Q: The target is a CARD domain-containing protein from Cyprininae: VNKNQGKKDLKIQKYVEFVDTHYEALLQRVTSVMPITDKLYESKKLTWEAYSKITKATSKKTQMRELLNAVKSGGPAVKSAFYEVLQEIEPDVIQELEGKARLGKQIKKAIYLNLMHFQL

The starting binder is a nanobody, numbered sequentially along its chain: QVQLQESGGGLVQAGGSLRLSCAASGHSISDYNVGWFRQAPGKEREFVGAISRYGGSTSYADSVKDRFTISRDNAKNTVYLEMNNLKPEDTAVYYCAASRFMLEFLRKPEFYLYWGQGTQVTVSS

A: Every structure and effect described here is a computed prediction, not a measurement.

Q: The first variant changes the binder's tyrosine 54 to threonine and leucine 113 to glycine. Tyr54, in CDR2, packs against the target's Pro35 and Asp38 and hydrogen-bonds to Asp38 and the Met34 backbone. Leu113, in CDR3, grazes the target's Thr55. Does this pair impair predicted binding?

A: Yes, and the binder has no reliable placement. Threonine may be too short to replace tyrosine, but either change could be responsible. The starting design remains the reference, the best so far.

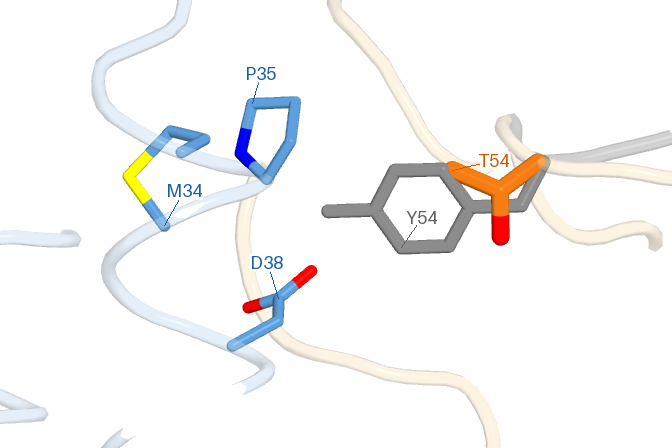
Tyrosine 54 to threonine, overlaid on the earlier pose, with the old side chain gray, the new one orange and the target's Met34, Pro35 and Asp38 blue. Here and below, any dashes link polar atoms that lie close in one sampled model; the text follows the consensus of the predictions, so the two can differ.

Q: Phe105, in CDR3, rests against the target's Tyr41 and Trp48. Is predicted binding impaired by changing phenylalanine 105 to histidine?

A: Yes, impaired, with the complex left uncertain. A smaller, more polar ring probably suits these aromatic neighbors less well.

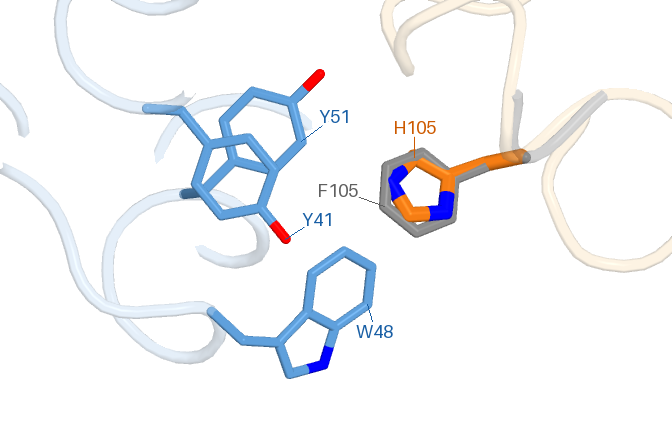
Phenylalanine 105 to histidine, beside the target's Tyr41, Trp48 and Tyr51.

Q: Asp31, in CDR1, only brushes the target's Lys60. If we change aspartate 31 to serine, does the modelled binder hold on any differently?

A: Yes, it is predicted to lose hold, and no clear pose emerges. Though the contact is light, aspartate's negative charge may usefully attract the lysine.

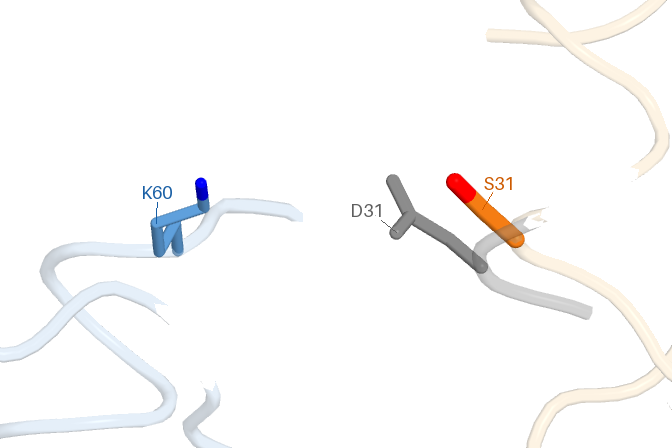
Aspartate 31 to serine, near the target's Lys60.

Q: Phe101, in CDR3, lies against the target's Trp48, Tyr51, Ser52, Thr55 and Lys56. Does changing phenylalanine 101 to isoleucine impair predicted binding?

A: Yes, binding is expected to weaken, and the docking becomes doubtful. Isoleucine is hydrophobic too, but its branched shape probably cannot cover this stretch of helix as a flat ring does.

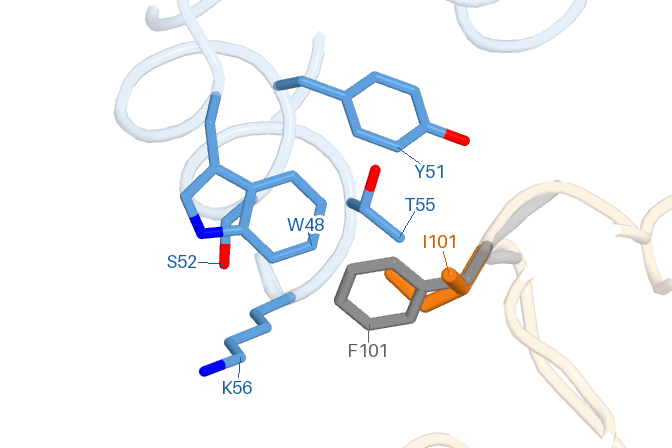
Phenylalanine 101 to isoleucine, overlaid on the earlier pose by the target's Trp48, Tyr51, Ser52, Thr55 and Lys56.

Q: Next, in CDR3, come arginine 100 to glutamate and methionine 102 to histidine. Arg100 touches the target's Met34, Thr55 and Gln63 and hydrogen-bonds to the backbone of Thr55 and Ala57. Met102 sits against the target's Asp38, Tyr41, Glu42 and Tyr51, its backbone hydrogen-bonded to Tyr51. Is predicted binding impaired?

A: Yes, and there is no dependable complex to inspect. One change reverses a charge and the other replaces a flexible hydrophobic chain with a polar ring. Either could account for the loss.

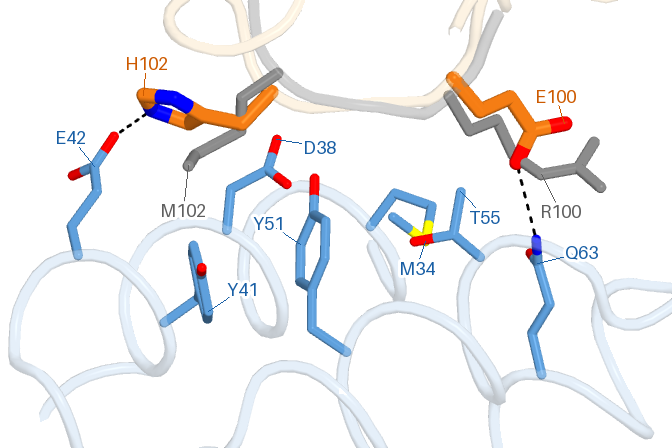
Arginine 100 to glutamate and methionine 102 to histidine, among the target's Met34, Asp38, Tyr41, Glu42, Tyr51, Thr55 and Gln63.

Q: Glu104, in CDR3, has no lasting contact with the target. If we change glutamate 104 to aspartate, does the predicted hold differ?

A: Yes, it weakens, and the binder's position becomes unclear. Contacts don't explain this, though the shorter side chain might disturb the loop's shape.

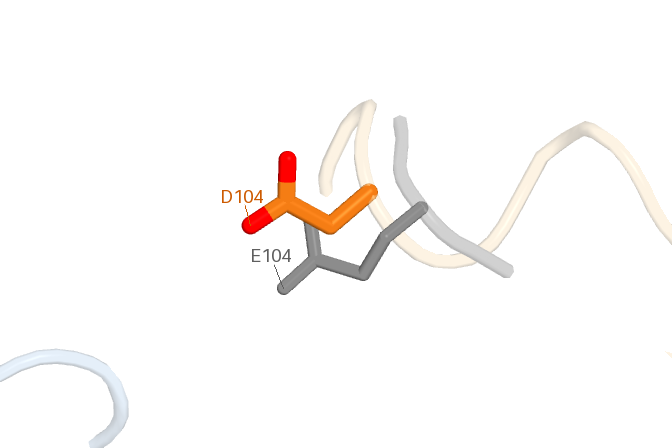
Glutamate 104 to aspartate, with no target residue near enough to draw.

Q: Take phenylalanine 101 to tryptophan with phenylalanine 105 to threonine. Both original rings touch the target's Trp48, with Phe101 extending to Lys56 and Phe105 to Tyr41. Does this impair predicted binding?

A: Yes, and no trustworthy pose results. Tryptophan may be too bulky, or threonine too small and polar; this variant cannot distinguish the two.

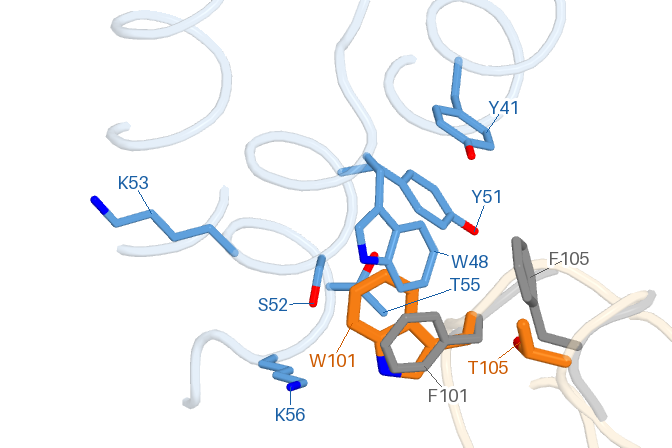
Phenylalanine 101 to tryptophan and phenylalanine 105 to threonine, overlaid on the earlier pose around the target's Tyr41, Trp48, Tyr51 and Lys56.

Q: The binder's Tyr54 hydrogen-bonds to the target's Asp38 and Met34 backbone. Is predicted binding impaired by tyrosine 54 to phenylalanine?

A: Yes, impaired, leaving the arrangement unresolved. Only the hydroxyl is removed, which suggests that tyrosine's hydrogen bonding matters and ring packing alone is insufficient.

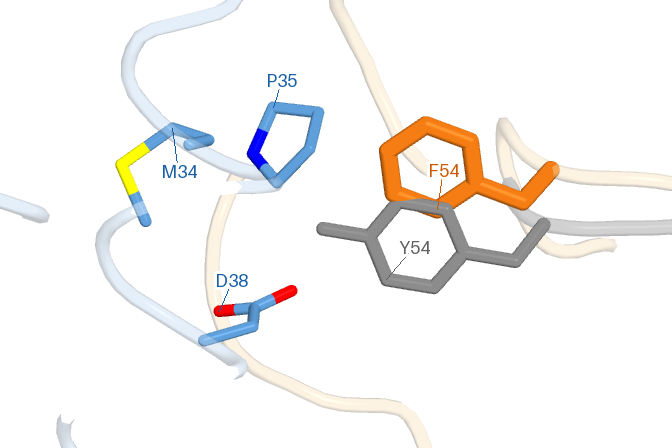
Tyrosine 54 to phenylalanine, beside the target's Met34, Pro35 and Asp38.

Q: Phe111, in CDR3, shares the target's Trp48 with the binder's Phe105. If we change both phenylalanine 105 and phenylalanine 111 to tyrosine, does the predicted hold differ?

A: Yes, it loosens, without a convincing placement. An added hydroxyl may crowd this aromatic cluster or be buried without a partner, at either position. The starting design is still the reference.

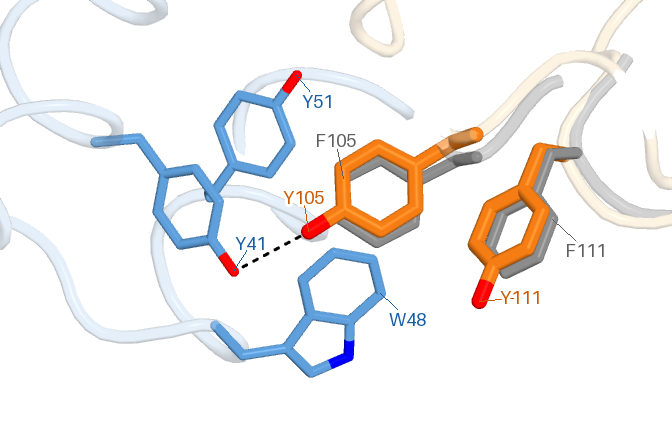
Phenylalanines 105 and 111 to tyrosine, near the target's Tyr41, Trp48 and Tyr51.

Q: The binder's Arg100 spans the target's Met34, Thr55 and Gln63, bonding to the backbone of Thr55 and Ala57. Does arginine 100 to histidine impair predicted binding?

A: No, it improves it. His100 still touches Met34 and Thr55 and gives up the backbone bonds for a hydrogen bond to Gln63. Elsewhere, the binder's Tyr54 stops packing against the target's Asp38. A shorter, largely neutral partner for Gln63 may suit this site, particularly on a target face bearing lysines. This becomes the reference.

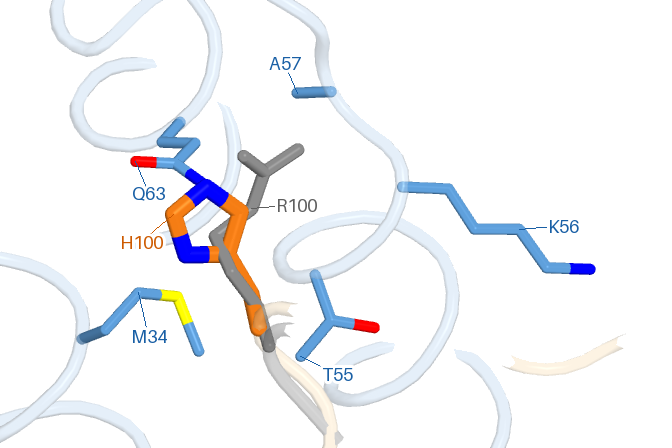
Arginine 100 to histidine, among the target's Met34, Thr55, Lys56, Ala57 and Gln63.

Q: In this reference, Phe105 leans on the target's Trp48 and Tyr51. Is predicted binding impaired by phenylalanine 105 to glycine?

A: Yes, severely, and the pose is no longer credible. Losing the side chain probably leaves a gap in the aromatic cluster and may loosen the loop.

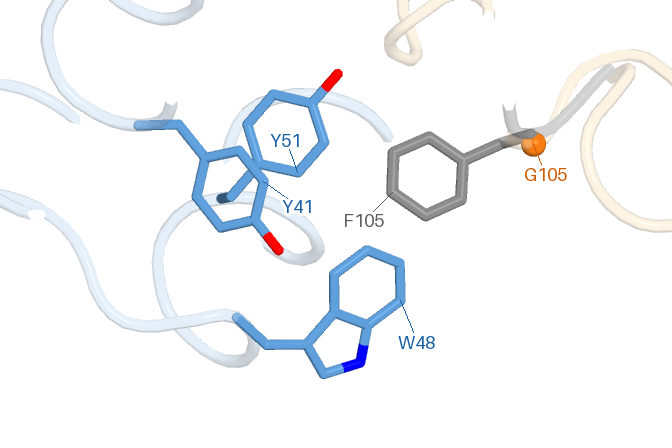
Phenylalanine 105 to glycine, overlaid on the earlier pose by the target's Tyr41, Trp48 and Tyr51.

Q: If we instead change phenylalanine 105 to leucine, at that same contact with the target's Trp48 and Tyr51, does the predicted hold differ?

A: Yes, it weakens greatly, with no settled complex. Together with histidine and glycine, this suggests that the site needs a ring that is both aromatic and nonpolar.

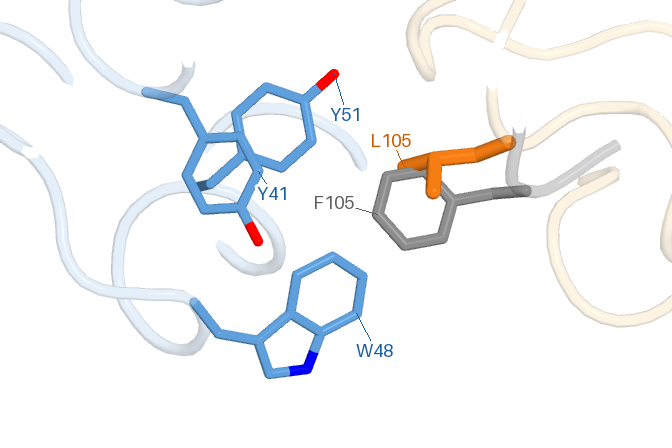
Phenylalanine 105 to leucine, beside the target's Tyr41, Trp48 and Tyr51.

Q: The binder's Phe101 still covers the target's helix from Trp48 to Lys56. Does phenylalanine 101 to valine impair predicted binding?

A: Yes, by a large margin, and the docking is uncertain. Like isoleucine, valine probably lacks the reach and broad face this surface needs.

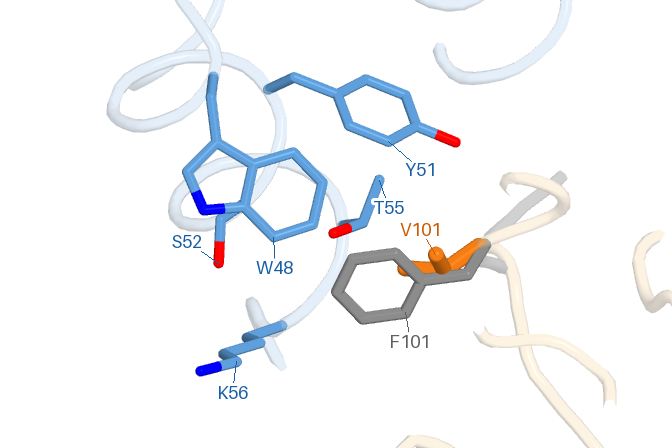
Phenylalanine 101 to valine, overlaid on the earlier pose by the target's Trp48, Tyr51, Ser52, Thr55 and Lys56.

Q: Now take tyrosine 54 to proline with phenylalanine 111 to isoleucine. Tyr54 touches the target's Pro35 and hydrogen-bonds to Asp38, while Phe111 meets the target's Trp48. Is predicted binding impaired?

A: Yes, heavily, with no reliable binding position. Proline cannot supply tyrosine's hydrogen bond and may distort CDR2, while isoleucine removes a ring from beside Trp48. Their separate costs are unknown.

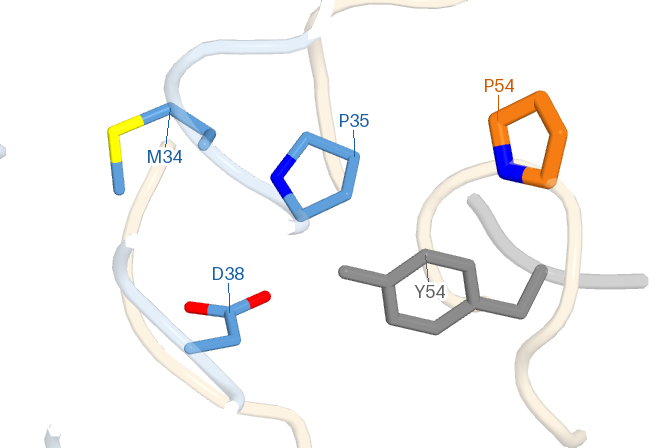
Tyrosine 54 to proline, near the target's Met34, Pro35 and Asp38.

Q: The binder's Met102 nestles against the target's Asp38, Tyr41, Glu42 and Tyr51, with a backbone hydrogen bond to Tyr51. If we change methionine 102 to leucine, does the predicted hold differ?

A: Yes, it holds on better. Leu102 keeps the same neighbors and the backbone bond, so no new contact explains the gain. Leucine is less flexible and may fill the space at a lower cost in lost motion. The reference now carries His100 and Leu102.

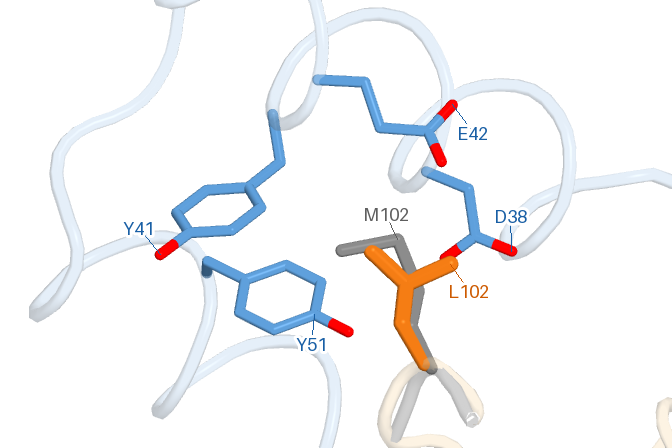
Methionine 102 to leucine, among the target's Asp38, Tyr41, Glu42 and Tyr51.

Q: Consider tyrosine 54 to asparagine with leucine 102 to glycine. Tyr54 engages the target's Pro35 and Asp38, and Leu102 fills the space by its Asp38, Tyr41, Glu42 and Tyr51. Does this impair predicted binding?

A: Yes, sharply, and the complex is poorly defined. Asparagine can hydrogen-bond but may fall short of Asp38, and glycine would leave leucine's space empty. Neither change can be singled out.

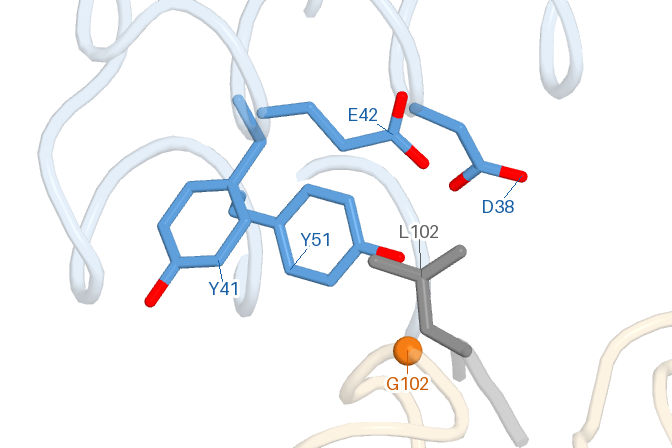
Leucine 102 to glycine, beside the target's Asp38, Tyr41, Glu42 and Tyr51.

Q: Next are histidine 100 to glutamine and glutamate 104 to glutamine. His100 touches the target's Met34 and Thr55 and hydrogen-bonds to Gln63; Glu104 has no consistent target partner. Is predicted binding impaired?

A: Not at all; it is greatly enhanced. Gln100 keeps Met34 and the bond to Gln63 but lets go of Thr55, and Gln104 has no regular contact either. The binder's Tyr54 regains its packing on the target's Asp38, while the binder's Arg53, in CDR2, loses touch with Met34. A flexible neutral amide may pair well with Gln63, and removing the charge at 104 may help the loop or ease repulsion from the target's acidic residues. The credit cannot be divided, and both changes join the reference.

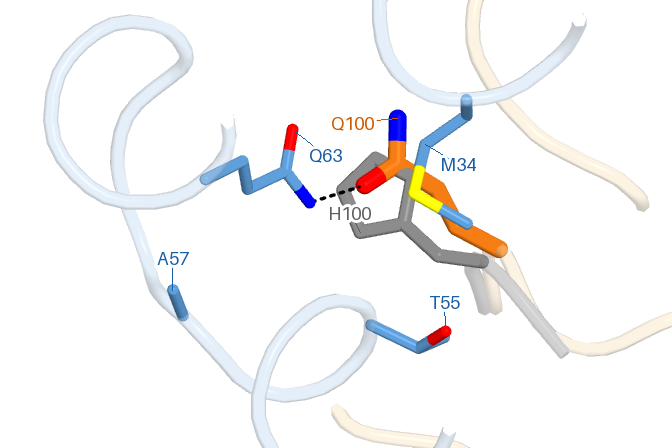
Histidine 100 to glutamine, among the target's Met34, Thr55, Ala57 and Gln63.

Q: Tyr54 now packs against the target's Pro35 and Asp38 and bonds to Asp38. Leu102 touches the target's Asp38, Glu42 and Tyr51, keeping its backbone bond. If we change tyrosine 54 to aspartate and leucine 102 to serine, does the predicted hold differ?

A: Yes, it loses much of its hold, and no firm pose remains. Aspartate could repel Asp38, and serine offers little hydrophobic bulk; either or both may be responsible. The reference stands.

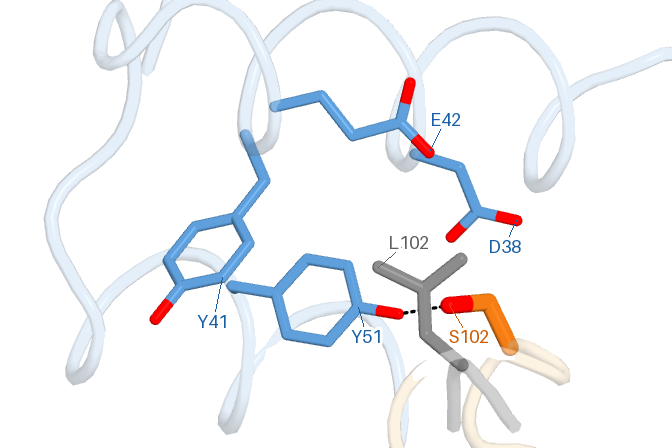
Leucine 102 to serine, near the target's Asp38, Tyr41, Glu42 and Tyr51.

Q: Which design is best overall?

A: The one carrying arginine 100 to glutamine, methionine 102 to leucine and glutamate 104 to glutamine. It has a confidently modelled interface and is predicted to bind far better than the start: QVQLQESGGGLVQAGGSLRLSCAASGHSISDYNVGWFRQAPGKEREFVGAISRYGGSTSYADSVKDRFTISRDNAKNTVYLEMNNLKPEDTAVYYCAASQFLLQFLRKPEFYLYWGQGTQVTVSS

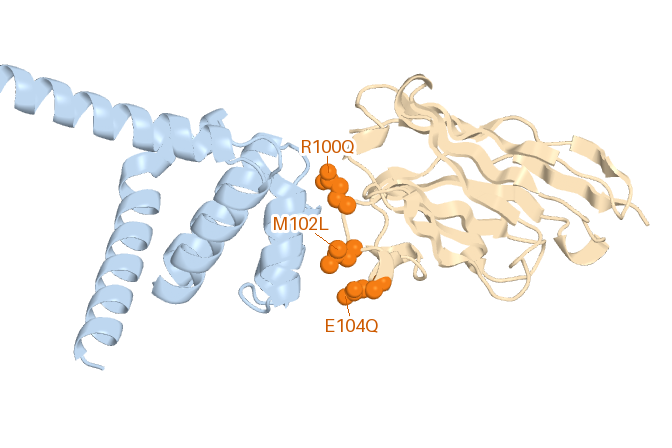
The final complex, with the target pale blue, the binder pale orange and the side chains that differ from the start as orange spheres.

Q: What does this target want from a binder?

A: The predictions favor nonpolar aromatic rings against its helical face: the binder's Phe101 along the target's Trp48 to Lys56, and Phe105 against Tyr41, Trp48 and Tyr51. Phe111 also meets Trp48, though it is never changed alone. Position 102 favors a medium hydrophobic side chain, leucine over methionine, with its backbone bonded to the target's Tyr51.

Around this core, they favor tyrosine at 54, whose hydroxyl can bond to the target's Asp38, and a neutral polar residue at 100 that reaches the target's Gln63. The binder's Arg53 and Asp31 form salt bridges with the target's Asp38 and Lys60 in the final model, although Arg53 is never varied. Glutamine at 104 is supported only together with Gln100.

The predictions argue against smaller or more polar replacements for the phenylalanines, removing the hydroxyl at 54 or the charge at 31, and shortening 104 to aspartate. Acids at 54 or 100 and tiny or polar residues at 102 also look unfavorable, though that evidence comes only from paired changes.